# Notebook: a nanobody against a gammaproteobacterial regulatory protein

The target was a regulatory protein from Gammaproteobacteria, or possibly one domain of it. The binder was a nanobody of 113 residues, numbered sequentially along the chain shown rather than by an antibody scheme.

Target sequence: MENLKHIIDSLGAAKVADLCGLSVRAVYKWRTSNSLPRTEYTGETRYSEILSQALEGSVSAEEIRHFSKPIKSGSAIIA

Starting nanobody: DVQLVESGGGLVQPGGSLRLSCAASESISKFLLMAWYRQGPGEQRELVAVIFRNGNTLYADSVKGRFTISRDNAKNMVYLLMSNLRPEDTAVYYCNRGRYSPWGQGTQVTVSS

Predicted starting complex, target first:
């Protein structure tokens, strides 16, 4: 599933980097891995909220985190 | 504000197909994206599919492989082709350019034997 990659490509990696206060290289790592950094899932960062606002709320922050995290433990998974 | 009119819903048997249409009052080519959402009885409105201006798409896990979002910029139309429909797809379907814009009336899809 490449949902995060498509979000980044549609907004533009440079714009995402600017909005998040990161290097473009860091954003390309997200794009390649199709995942956000671990800090997003611990609640230390709010990149998913920034992305959601840039998408005019079309994808919620919760949906972005869901699409971007590989399921390992079986927790909180959709039907 | 853009006005959006959804149509194409109806009653269909499990395994059936429908194509939903969304007519927009403005050119959709200037929007970053268009999306379909749905809301089942007693449920929150959920994302179904997105089509971005660059042509990329995004689907909810529950519909991936069964639904296809597309658009026709010349006609200001967005479509949702739904195949292999299931009872859990029963909902009112809405199109929008994002959750912050006003919602249309939606179109009811009912999947029942």
């Amino acid at each position: 599933m490449e949902n995060l990659k498509h979000i980044i490509d549609s907004l533009g990696a440079a714009k995402v980097a600017d909005l998040c206060g990161l290097s473009v290289r860091a954003v390309y790592k997200w794009r390649t891995s199709n995942s956000l950094p671990r800090t997003e899932y611990t609640g230390e960062t709010r990149y998913s909220e920034i992305l959601s606002q840039a998408l005019e709320g079309s994808v919620s922050a919760e949906e972005i985190r869901h699409f971007s995290k590989p399921i390992k433990s079986g927790s909180a998974i959709i039907a | 504000d853009v006005q959006l009119v959804e149509s194409g819903g109806g009653l269909v048997q499990p395994g059936g197909s429908l194509r939903l249409s969304c007519a927009a009052s403005e050119s959709i080519s200037k929007f970053l994206l268009m999306a379909w959402y749905r809301q089942g009885p007693g449920e929150q409105r959920e994302l179904v599919a997105v089509i971005f201006r660059n042509g990329n798409t995004l689907y909810a896990d529950s519909v991936k492989g069964r639904f296809t979002i597309s658009r026709d910029n010349a006609k200001n139309m967005v479509y949702l082709l739904m195949s292999n429909l299931r009872p859990e797809d029963t909902a009112v379907y809405y199109c929008n350019r994002g959750r912050y814009s006003p919602w249309g009336q939606g179109t009811q899809v009912t999947v029942s034997s």

Every structure and outcome here was computed, by comparing how a structure prediction model rated the interfaces; nothing was measured.

The site on the target combined helical residues (Asn3, His6, Ile7, Asp9, Ser10, Leu11, Ala54, Leu55, Glu63, His66 and Phe67) with loop residues (Met1 and Glu56 to Ser60). It therefore offered greasy side chains, small polar ones and acidic ones close together. In the starting model, the binder's CDR2 lay mainly along the target's first helix, while CDR3 faced Glu56, Gly57, Ser58 and Glu63. The starting nanobody was the first reference.

## 1. Asn56Glu

Asn56, in the binder's CDR2, rested against the target's His6. The mutation exchanged its neutral amide for a longer, negatively charged side chain.

The predicted affinity of the Asn56Glu variant, set against the reference, came out behind. Glu56 still lay against His6 and hydrogen-bonded to it, but it also sat near the target's Asp9, another negative charge. The hydrogen bond from the backbone of binder Thr57 to His6 disappeared. That loss, perhaps with some charge repulsion, may explain the result. The starting design remained the reference.

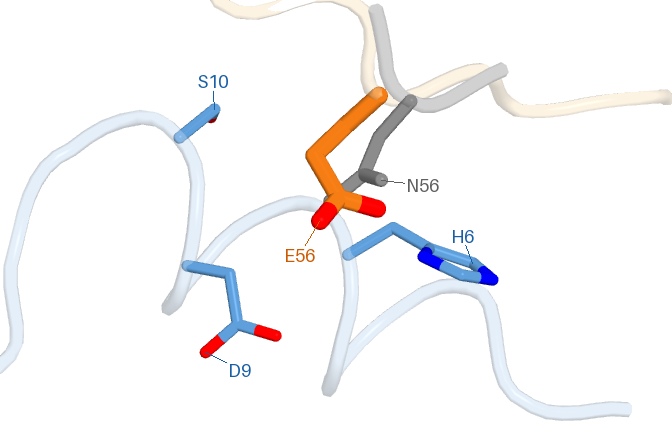
Asn56Glu, with the old side chain in gray, the new one in orange and target residues His6, Asp9 and Ser10 in blue. The close-ups each come from a single predicted structure, whose polar contacts are dashed; the text counts only contacts that most of the models share.

## 2. Tyr59Trp and Tyr100Arg

This variant carried two mutations. Tyr59, in CDR2, made a backbone hydrogen bond to the target's Asn3. Tyr100, in CDR3, lay against Glu56 and Gly57.

Looking at the pair, the predicted binding verdict was favorable, and both mutations were carried into the new reference. Trp59 kept the backbone bond and added contact with Met1, while Arg100 formed a salt bridge with Glu56. In exchange, Arg97 lost its own salt bridge to Glu56, Arg99 lost a backbone-to-backbone hydrogen bond there, and Tyr37 lost its packing against Ser58. The larger aromatic surface and the new positive charge are both plausible contributors, but this trial could not separate them.

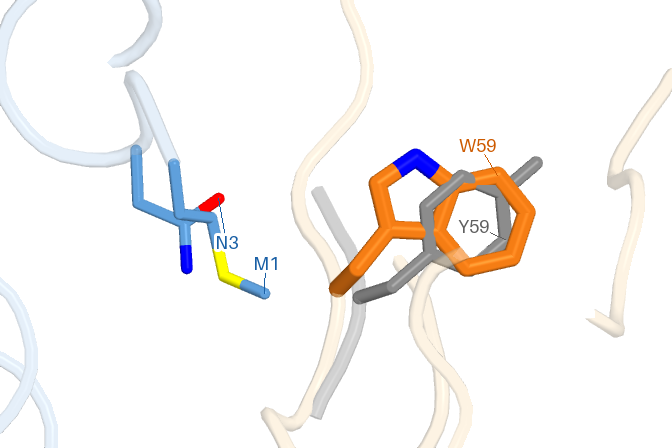
Tyr59Trp, shown with target residues Met1 and Asn3.

## 3. Leu58Ile

Leu58, in CDR2, nestled against the target's Asn3 and Ile7. The mutation kept the side chain greasy and the same size, but moved its branch closer to the backbone.

Predicted binding strength for the Leu58Ile variant seemed higher than for the reference, so Ile58 was carried forward. The new side chain met the same two residues, Asn3 and Ile7. The contacts therefore do not explain the gain; a better fit of the differently branched side chain is only a possibility.

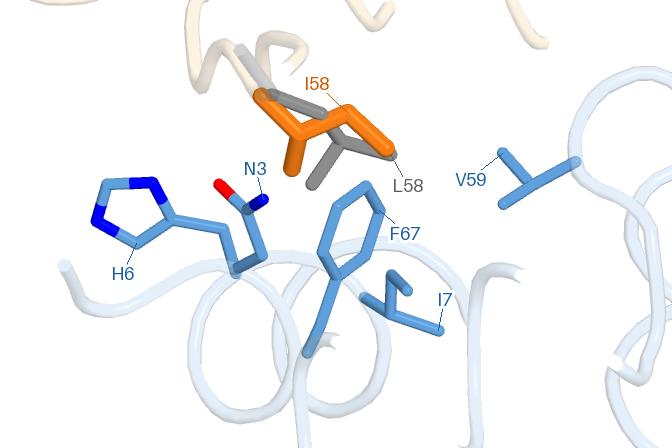
Leu58Ile, shown with target residues Asn3, His6, Ile7, Val59 and Phe67.

## 4. Leu33Ile

Leu33, in CDR1, rested against the target's Ser58. This was another exchange between greasy side chains of equal size.

The prediction was that, with Leu33Ile adopted, the reference would be matched as a binder of the target. Ile33 kept the contact with Ser58, although Trp59 no longer reached Met1. The similar size and greasiness of the two side chains probably account for the small effect. Leu33 stayed in the reference.

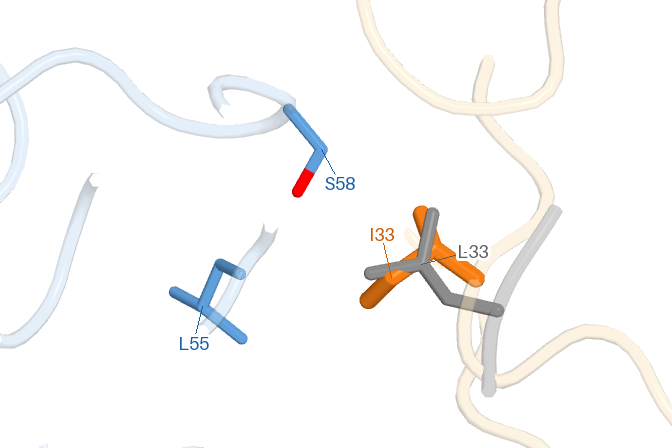
Leu33Ile, shown with target residues Leu55 and Ser58.

## 5. Arg100Tyr

This mutation restored the original residue at position 100 in CDR3, while Trp59 and Ile58 stayed in place. Arg100 had been forming a salt bridge with the target's Glu56.

The Arg100Tyr variant's affinity for the target was predicted to be maintained. Tyr100 lay against Glu56 and Gly57, and Arg99 regained its backbone-to-backbone hydrogen bond with Glu56. Packing and the recovered bond may have compensated for the lost charge pair. The reference kept Arg100, but this result gave no sign that it was essential.

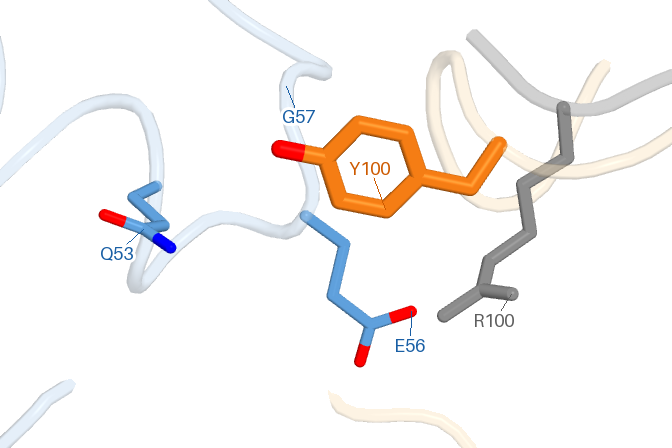
Arg100Tyr, shown with target residues Gln53, Glu56 and Gly57.

## 6. Phe52Thr and Asn56Gln

Two CDR2 residues changed together. Phe52 packed against the target's Ile7, Ser10 and Leu55, and Asn56 against His6.

The predicted affinity of the double variant, set against the reference, came out far behind. Thr52 touched only Ser10, to which it also hydrogen-bonded. Gln56 spread over His6, Asp9 and Ser10. Asn54 exchanged its contacts with Ser10 for a hydrogen bond to the backbone of Asp9, and Trp59 lost Met1. Leu32 gained contact with Glu56, and Ile58 with Phe67. Losing the large aromatic ring from Ile7 and Leu55 is a likely cause, but the paired mutations left it unproven. The reference did not change.

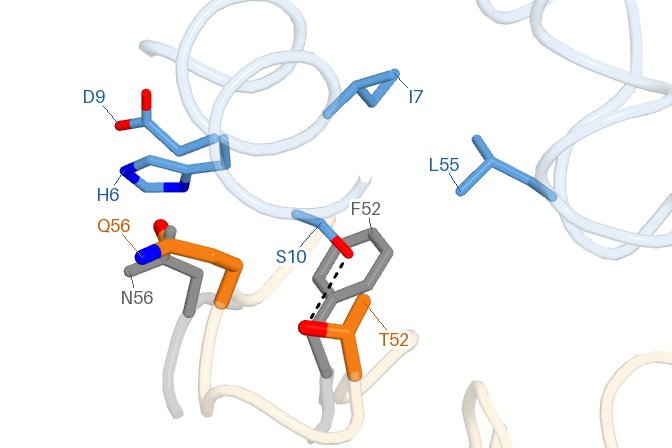
Phe52Thr and Asn56Gln, shown with target residues His6, Ile7, Asp9, Ser10 and Leu55.

## 7. Gly98His

Gly98 sat in CDR3 between Arg97 and Arg99, with only slight contact with the target's Ser58. The mutation gave this position a sizeable side chain.

Looking at Gly98His, the predicted binding verdict was favorable, and His98 joined the reference. The histidine itself made only light contact with Glu56 and Ser58. More changed around it: Arg97 gained a backbone hydrogen bond to Ser58, Arg99 packed against Ser58, and Ile58 reached Phe67. The benefit may therefore have been largely indirect.

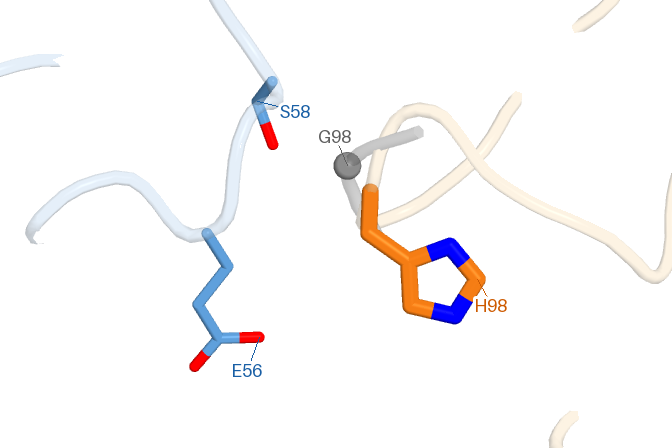
Gly98His, shown with target residues Glu56 and Ser58.

## 8. Val50Met

Val50, in CDR2, lightly brushed the target's Val59. Methionine is also greasy, but longer.

Predicted binding strength for the Val50Met variant seemed lower than for the reference. Met50 packed against Ser58 and Val59, and His98 gained packing and a hydrogen bond at Glu56. However, Leu47 lost contact with Glu63, and Arg97 lost both its salt bridge to Glu56 and its backbone bond to Ser58. The extra length may have disturbed these neighbors. Val50 stayed.

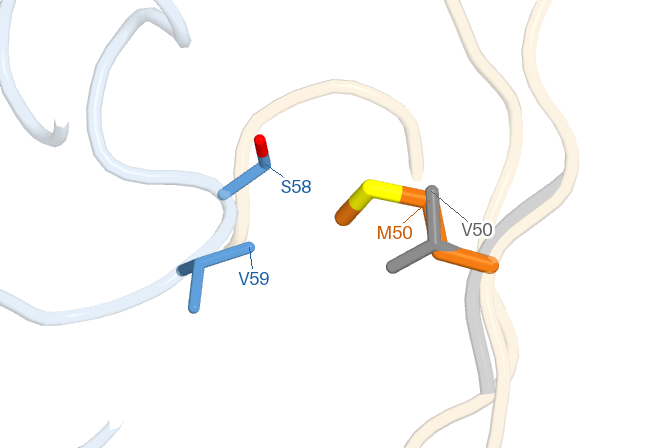
Val50Met, shown with target residues Ser58 and Val59.

## 9. Leu32Tyr

Leu32, in CDR1, made glancing contact with the target's Ser10, Leu11, Ala54 and Leu55. Tyrosine brought an aromatic ring and a polar hydroxyl.

The prediction was that, against Leu32Tyr, the reference would be the better binder of the target. Yet Tyr32 packed against Ser10 and Leu11 and hydrogen-bonded to their backbones. These contacts look richer than the old ones, so they do not explain the decline. Leu32 was retained.

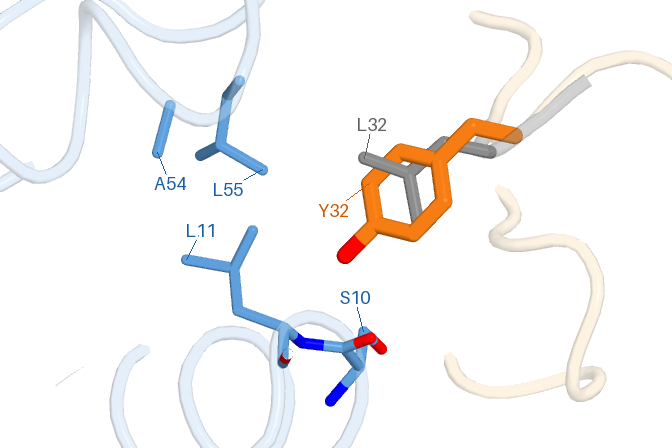
Leu32Tyr, shown with target residues Ser10, Leu11, Ala54 and Leu55.

## 10. Phe52Tyr and Arg99Lys

Phe52 again packed against the target's Ile7, Ser10 and Leu55. Arg99, in CDR3, lay against Ser58 and formed a salt bridge with Glu63. One mutation added a hydroxyl to the ring, and the other replaced one positive side chain with another.

The double variant's affinity for the target was predicted to decrease sharply. Neither new side chain could be placed reliably in the model, so no new contacts can be described. The cause remained open, as did each mutation's share. Both original residues stayed in the reference.

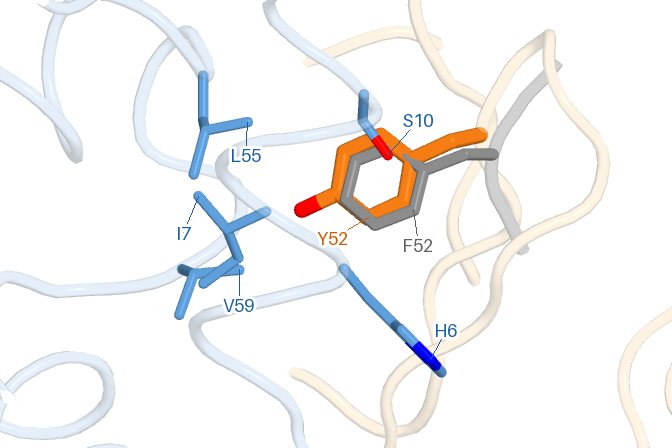
Phe52Tyr, shown with target residues His6, Ile7, Ser10, Leu55 and Val59.

## 11. Phe52Thr

Here the threonine mutation was tried alone. Phe52 still covered the target's Ile7, Ser10 and Leu55.

The predicted affinity of the Phe52Thr variant, set against the reference, came out far behind. Thr52 packed against Ser10 and hydrogen-bonded to it, but lost Ile7 and Leu55. New contacts appeared from Leu32 and His98 to Glu56 and from Asn56 to Ser10, while Arg97 and Arg99 lost contacts with Ser58. This single mutation was enough for a large predicted loss, probably because a small, partly polar side chain could not replace the greasy ring. Phe52 stayed.

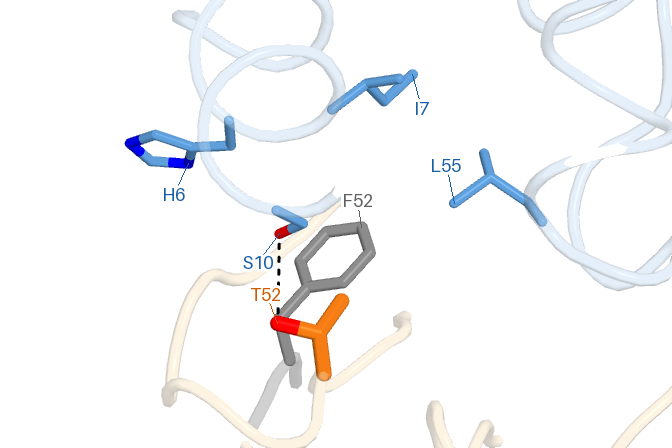
Phe52Thr, shown with target residues His6, Ile7, Ser10 and Leu55.

## 12. Leu33Ile and Arg99Tyr

Leu33 rested against the target's Ser58. Arg99 packed there too and formed a salt bridge with Glu63.

Looking at this pair, the predicted binding verdict was strongly unfavorable. Ile33 touched Leu55 and Ser58, but Tyr99 made only faint contact with Glu56, Gly57 and Ser58. Arg97 lost its salt bridge and backbone bond, and Asn54 lost its packing on Ser10. Asn56 gained a hydrogen bond to Ser10, and His98 gained contact with Glu56. Leu33Ile alone had been neutral in an earlier reference, so Arg99Tyr is the likelier problem: uncharged tyrosine cannot replace the salt bridge. The reference was unchanged.

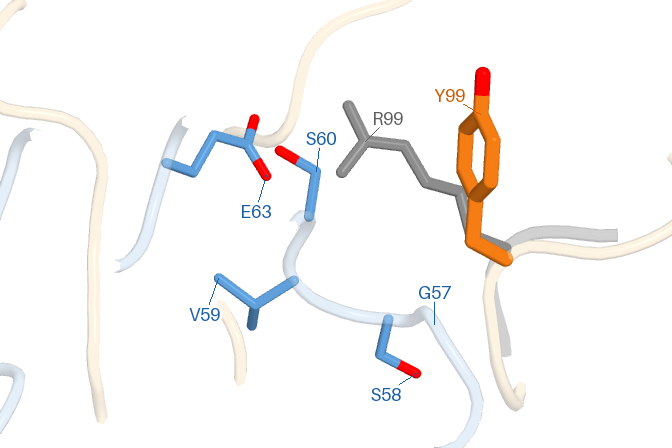
Arg99Tyr, shown with target residues Gly57, Ser58, Val59, Ser60 and Glu63.

## 13. Asn56Asp

Asn56 packed against the target's His6. Aspartate is close to asparagine in size, but negatively charged.

Predicted binding strength for the Asn56Asp variant seemed level with the reference. Asp56 kept His6, despite sitting near the like-charged Asp9. Phe52 gained contact with His6 and Leu32 with Leu55, while Asn54 lost Ser10 and Arg99 lost its packing on Ser58. These gains and losses may have balanced. Asn56 was kept.

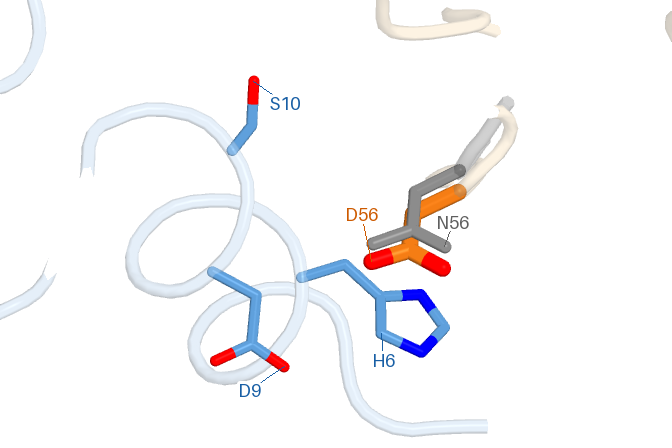
Asn56Asp, shown with target residues His6, Asp9 and Ser10.

## 14. Ile58Leu and Arg99Asn

Ile58 now packed against the target's Asn3, Ile7, Val59 and Phe67. Arg99 held Ser58 and its salt bridge to Glu63.

The prediction was that, against this pair, the reference would be the better binder of the target. Leu58 kept only Asn3 and Ile7. Asn99 still lay against Ser58 but lost the salt bridge, while His98 gained a hydrogen bond to Glu56. Reduced greasy contact and the missing charge pair could each have contributed. Neither mutation was adopted.

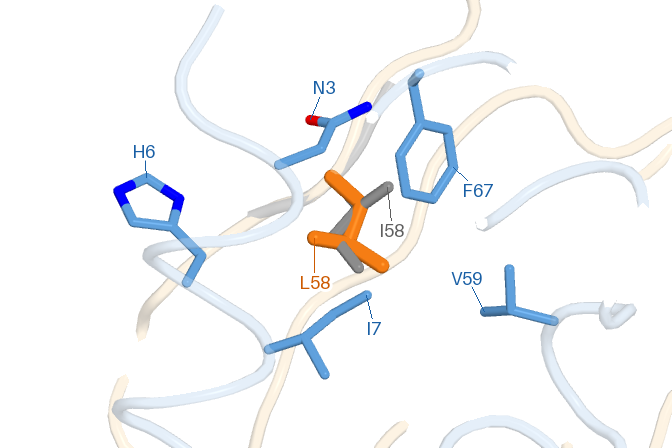
Ile58Leu, shown with target residues Asn3, His6, Ile7, Val59 and Phe67.

## 15. Arg99Thr

This variant changed Arg99 alone, replacing the partner of the target's Ser58 and Glu63 with a short, uncharged residue.

The Arg99Thr variant's affinity for the target was predicted to decrease. Thr99 made only faint contact with Glu56, Gly57 and Ser58, although His98 now packed against Glu56. Losing the positive charge opposite Glu63 is the likely reason. Arg99 stayed.

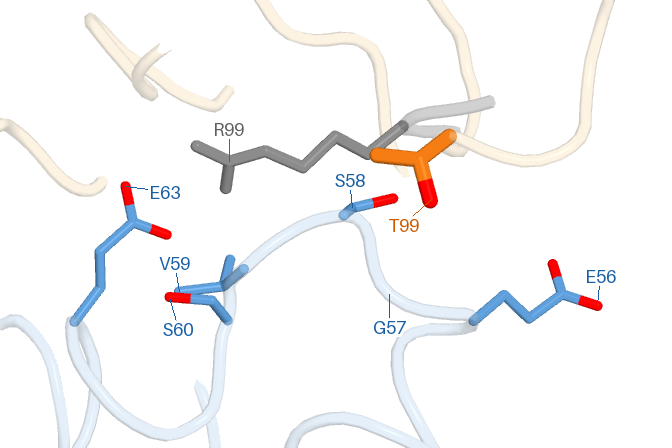
Arg99Thr, shown with target residues Glu56, Gly57, Ser58, Val59, Ser60 and Glu63.

## 16. Asn54Asp

Asn54, in CDR2, packed against the target's Ser10 and hydrogen-bonded to it. The mutation added a negative charge with little change in size.

The predicted affinity of the Asn54Asp variant, set against the reference, came out even. Asp54 preserved both interactions with Ser10, which probably explains the tolerance. Leu32 gained Leu55 and Asn56 gained a hydrogen bond to Ser10, while Arg99 lost its packing on Ser58. Asn54 remained.

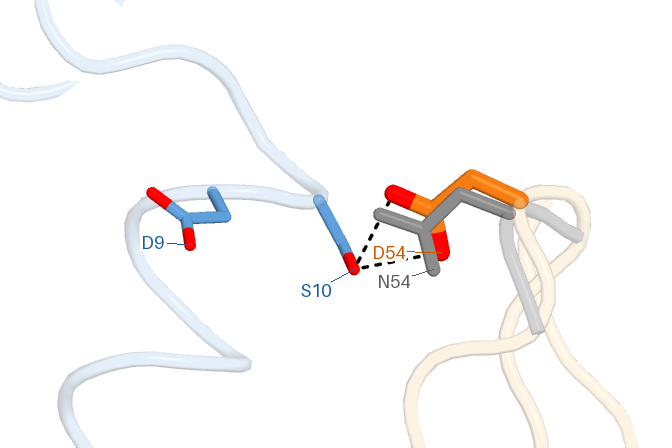
Asn54Asp, shown with target residues Asp9 and Ser10.

## 17. Leu33Ser

Leu33 rested against the target's Ser58. Serine is much smaller, and polar.

Looking at Leu33Ser, the predicted binding verdict was unfavorable. Ser33 hydrogen-bonded to Ser58. Leu32, Leu47 and His98 gained contacts with Leu55, Phe67 and Glu56 respectively, but Ile58 lost Phe67, and Arg97 and Arg99 lost contacts with Ser58. The new bond probably did not make up for the lost greasy bulk. Leu33 stayed.

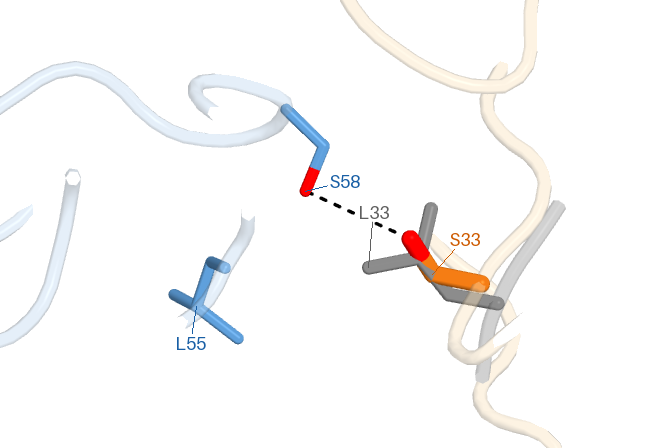
Leu33Ser, shown with target residues Leu55 and Ser58.

## 18. Leu33Phe

The same leucine, again resting on the target's Ser58, was exchanged for a larger aromatic residue.

Predicted binding strength for the Leu33Phe variant seemed far lower than for the reference. Phe33 reached Leu55, Glu56 and Ser58, and His98 packed against Glu56. Meanwhile, Leu47 lost Glu63 and Arg97 lost its backbone bond to Ser58. The ring may simply have been too large for this position, despite touching more of the target. Leu33 stayed.

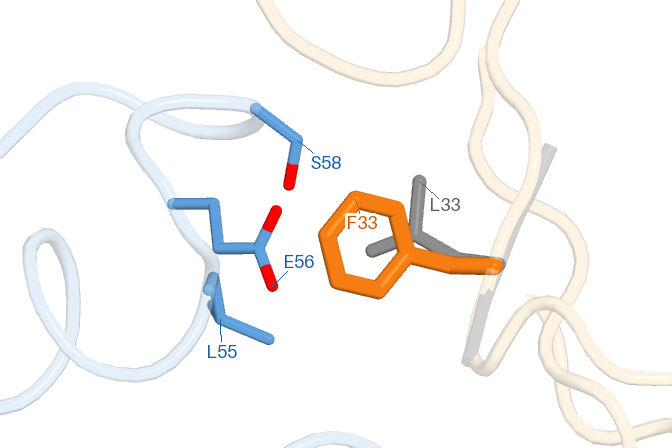
Leu33Phe, shown with target residues Leu55, Glu56 and Ser58.

## 19. Asn56Lys and Arg97Ile

Asn56 packed against the target's His6. Arg97, in CDR3, formed a salt bridge with Glu56 and a backbone hydrogen bond to Ser58.

The prediction was that, with both mutations adopted, the reference would be matched as a binder of the target. Lys56 kept His6, and Ile97 kept the backbone bond but lost the salt bridge. That charge pair may matter little, or the two mutations may have offset each other. Neither was carried forward.

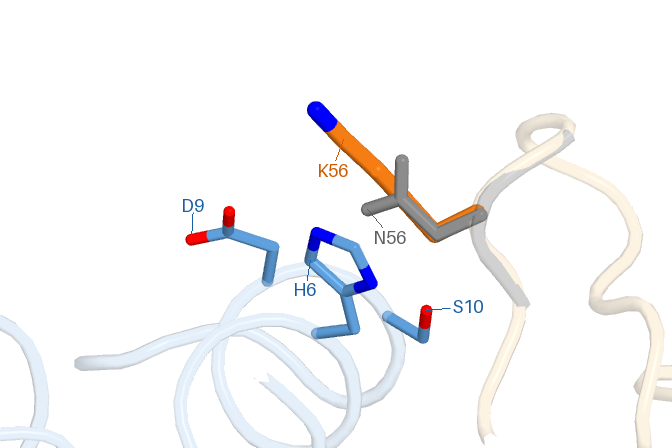
Asn56Lys, shown with target residues His6, Asp9 and Ser10.

## The final design

The last reference was the best design overall, and was predicted to bind far better than the start. It carried Leu58Ile, Tyr59Trp, Gly98His and Tyr100Arg.

Final nanobody: DVQLVESGGGLVQPGGSLRLSCAASESISKFLLMAWYRQGPGEQRELVAVIFRNGNTIWADSVKGRFTISRDNAKNMVYLLMSNLRPEDTAVYYCNRHRRSPWGQGTQVTVSS

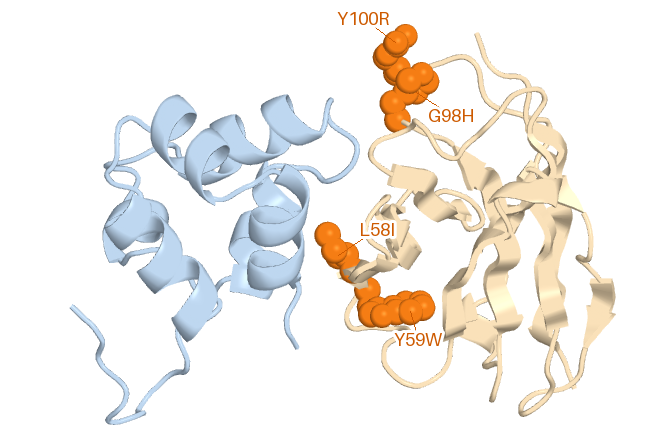
The whole final complex, with the target in pale blue, the binder in pale orange and the side chains that differ from the start as orange spheres.

## What this target wants from a binder

The predictions favor a large, greasy aromatic residue at position 52, set against the target's Ile7, Ser10 and Leu55. Phe52Thr alone brought a large predicted loss. Tyrosine is also doubtful there, though it was tried only alongside Arg99Lys.

Position 58 favors isoleucine, facing Asn3, Ile7, Val59 and Phe67. The return to leucine also scored worse, but together with a change at Arg99. At position 33, a mid-sized greasy residue suits the surface near Ser58: leucine and isoleucine looked equivalent, serine worse and phenylalanine much worse. Leu32 and Val50 are best left alone on present evidence.

Position 99 favors arginine, which can pair with Glu63. Threonine was worse alone, and tyrosine, asparagine and lysine all appeared in weaker pairs. The charge at position 100 seems optional, since tyrosine performed equally well there. That makes Tyr59Trp the likelier source of the gain in the second trial, though it was never tested alone. Histidine at position 98 is favored over glycine, perhaps through its effect on neighboring residues.

Positions 54 and 56 tolerate some change. Aspartate was neutral at both, but glutamate at 56 was worse, so extra negative charge near Asp9 deserves caution. The broader lesson is to keep well-fitting greasy contacts and the Arg99 charge pair, and not to assume that a new hydrogen bond or a larger side chain will repay their loss.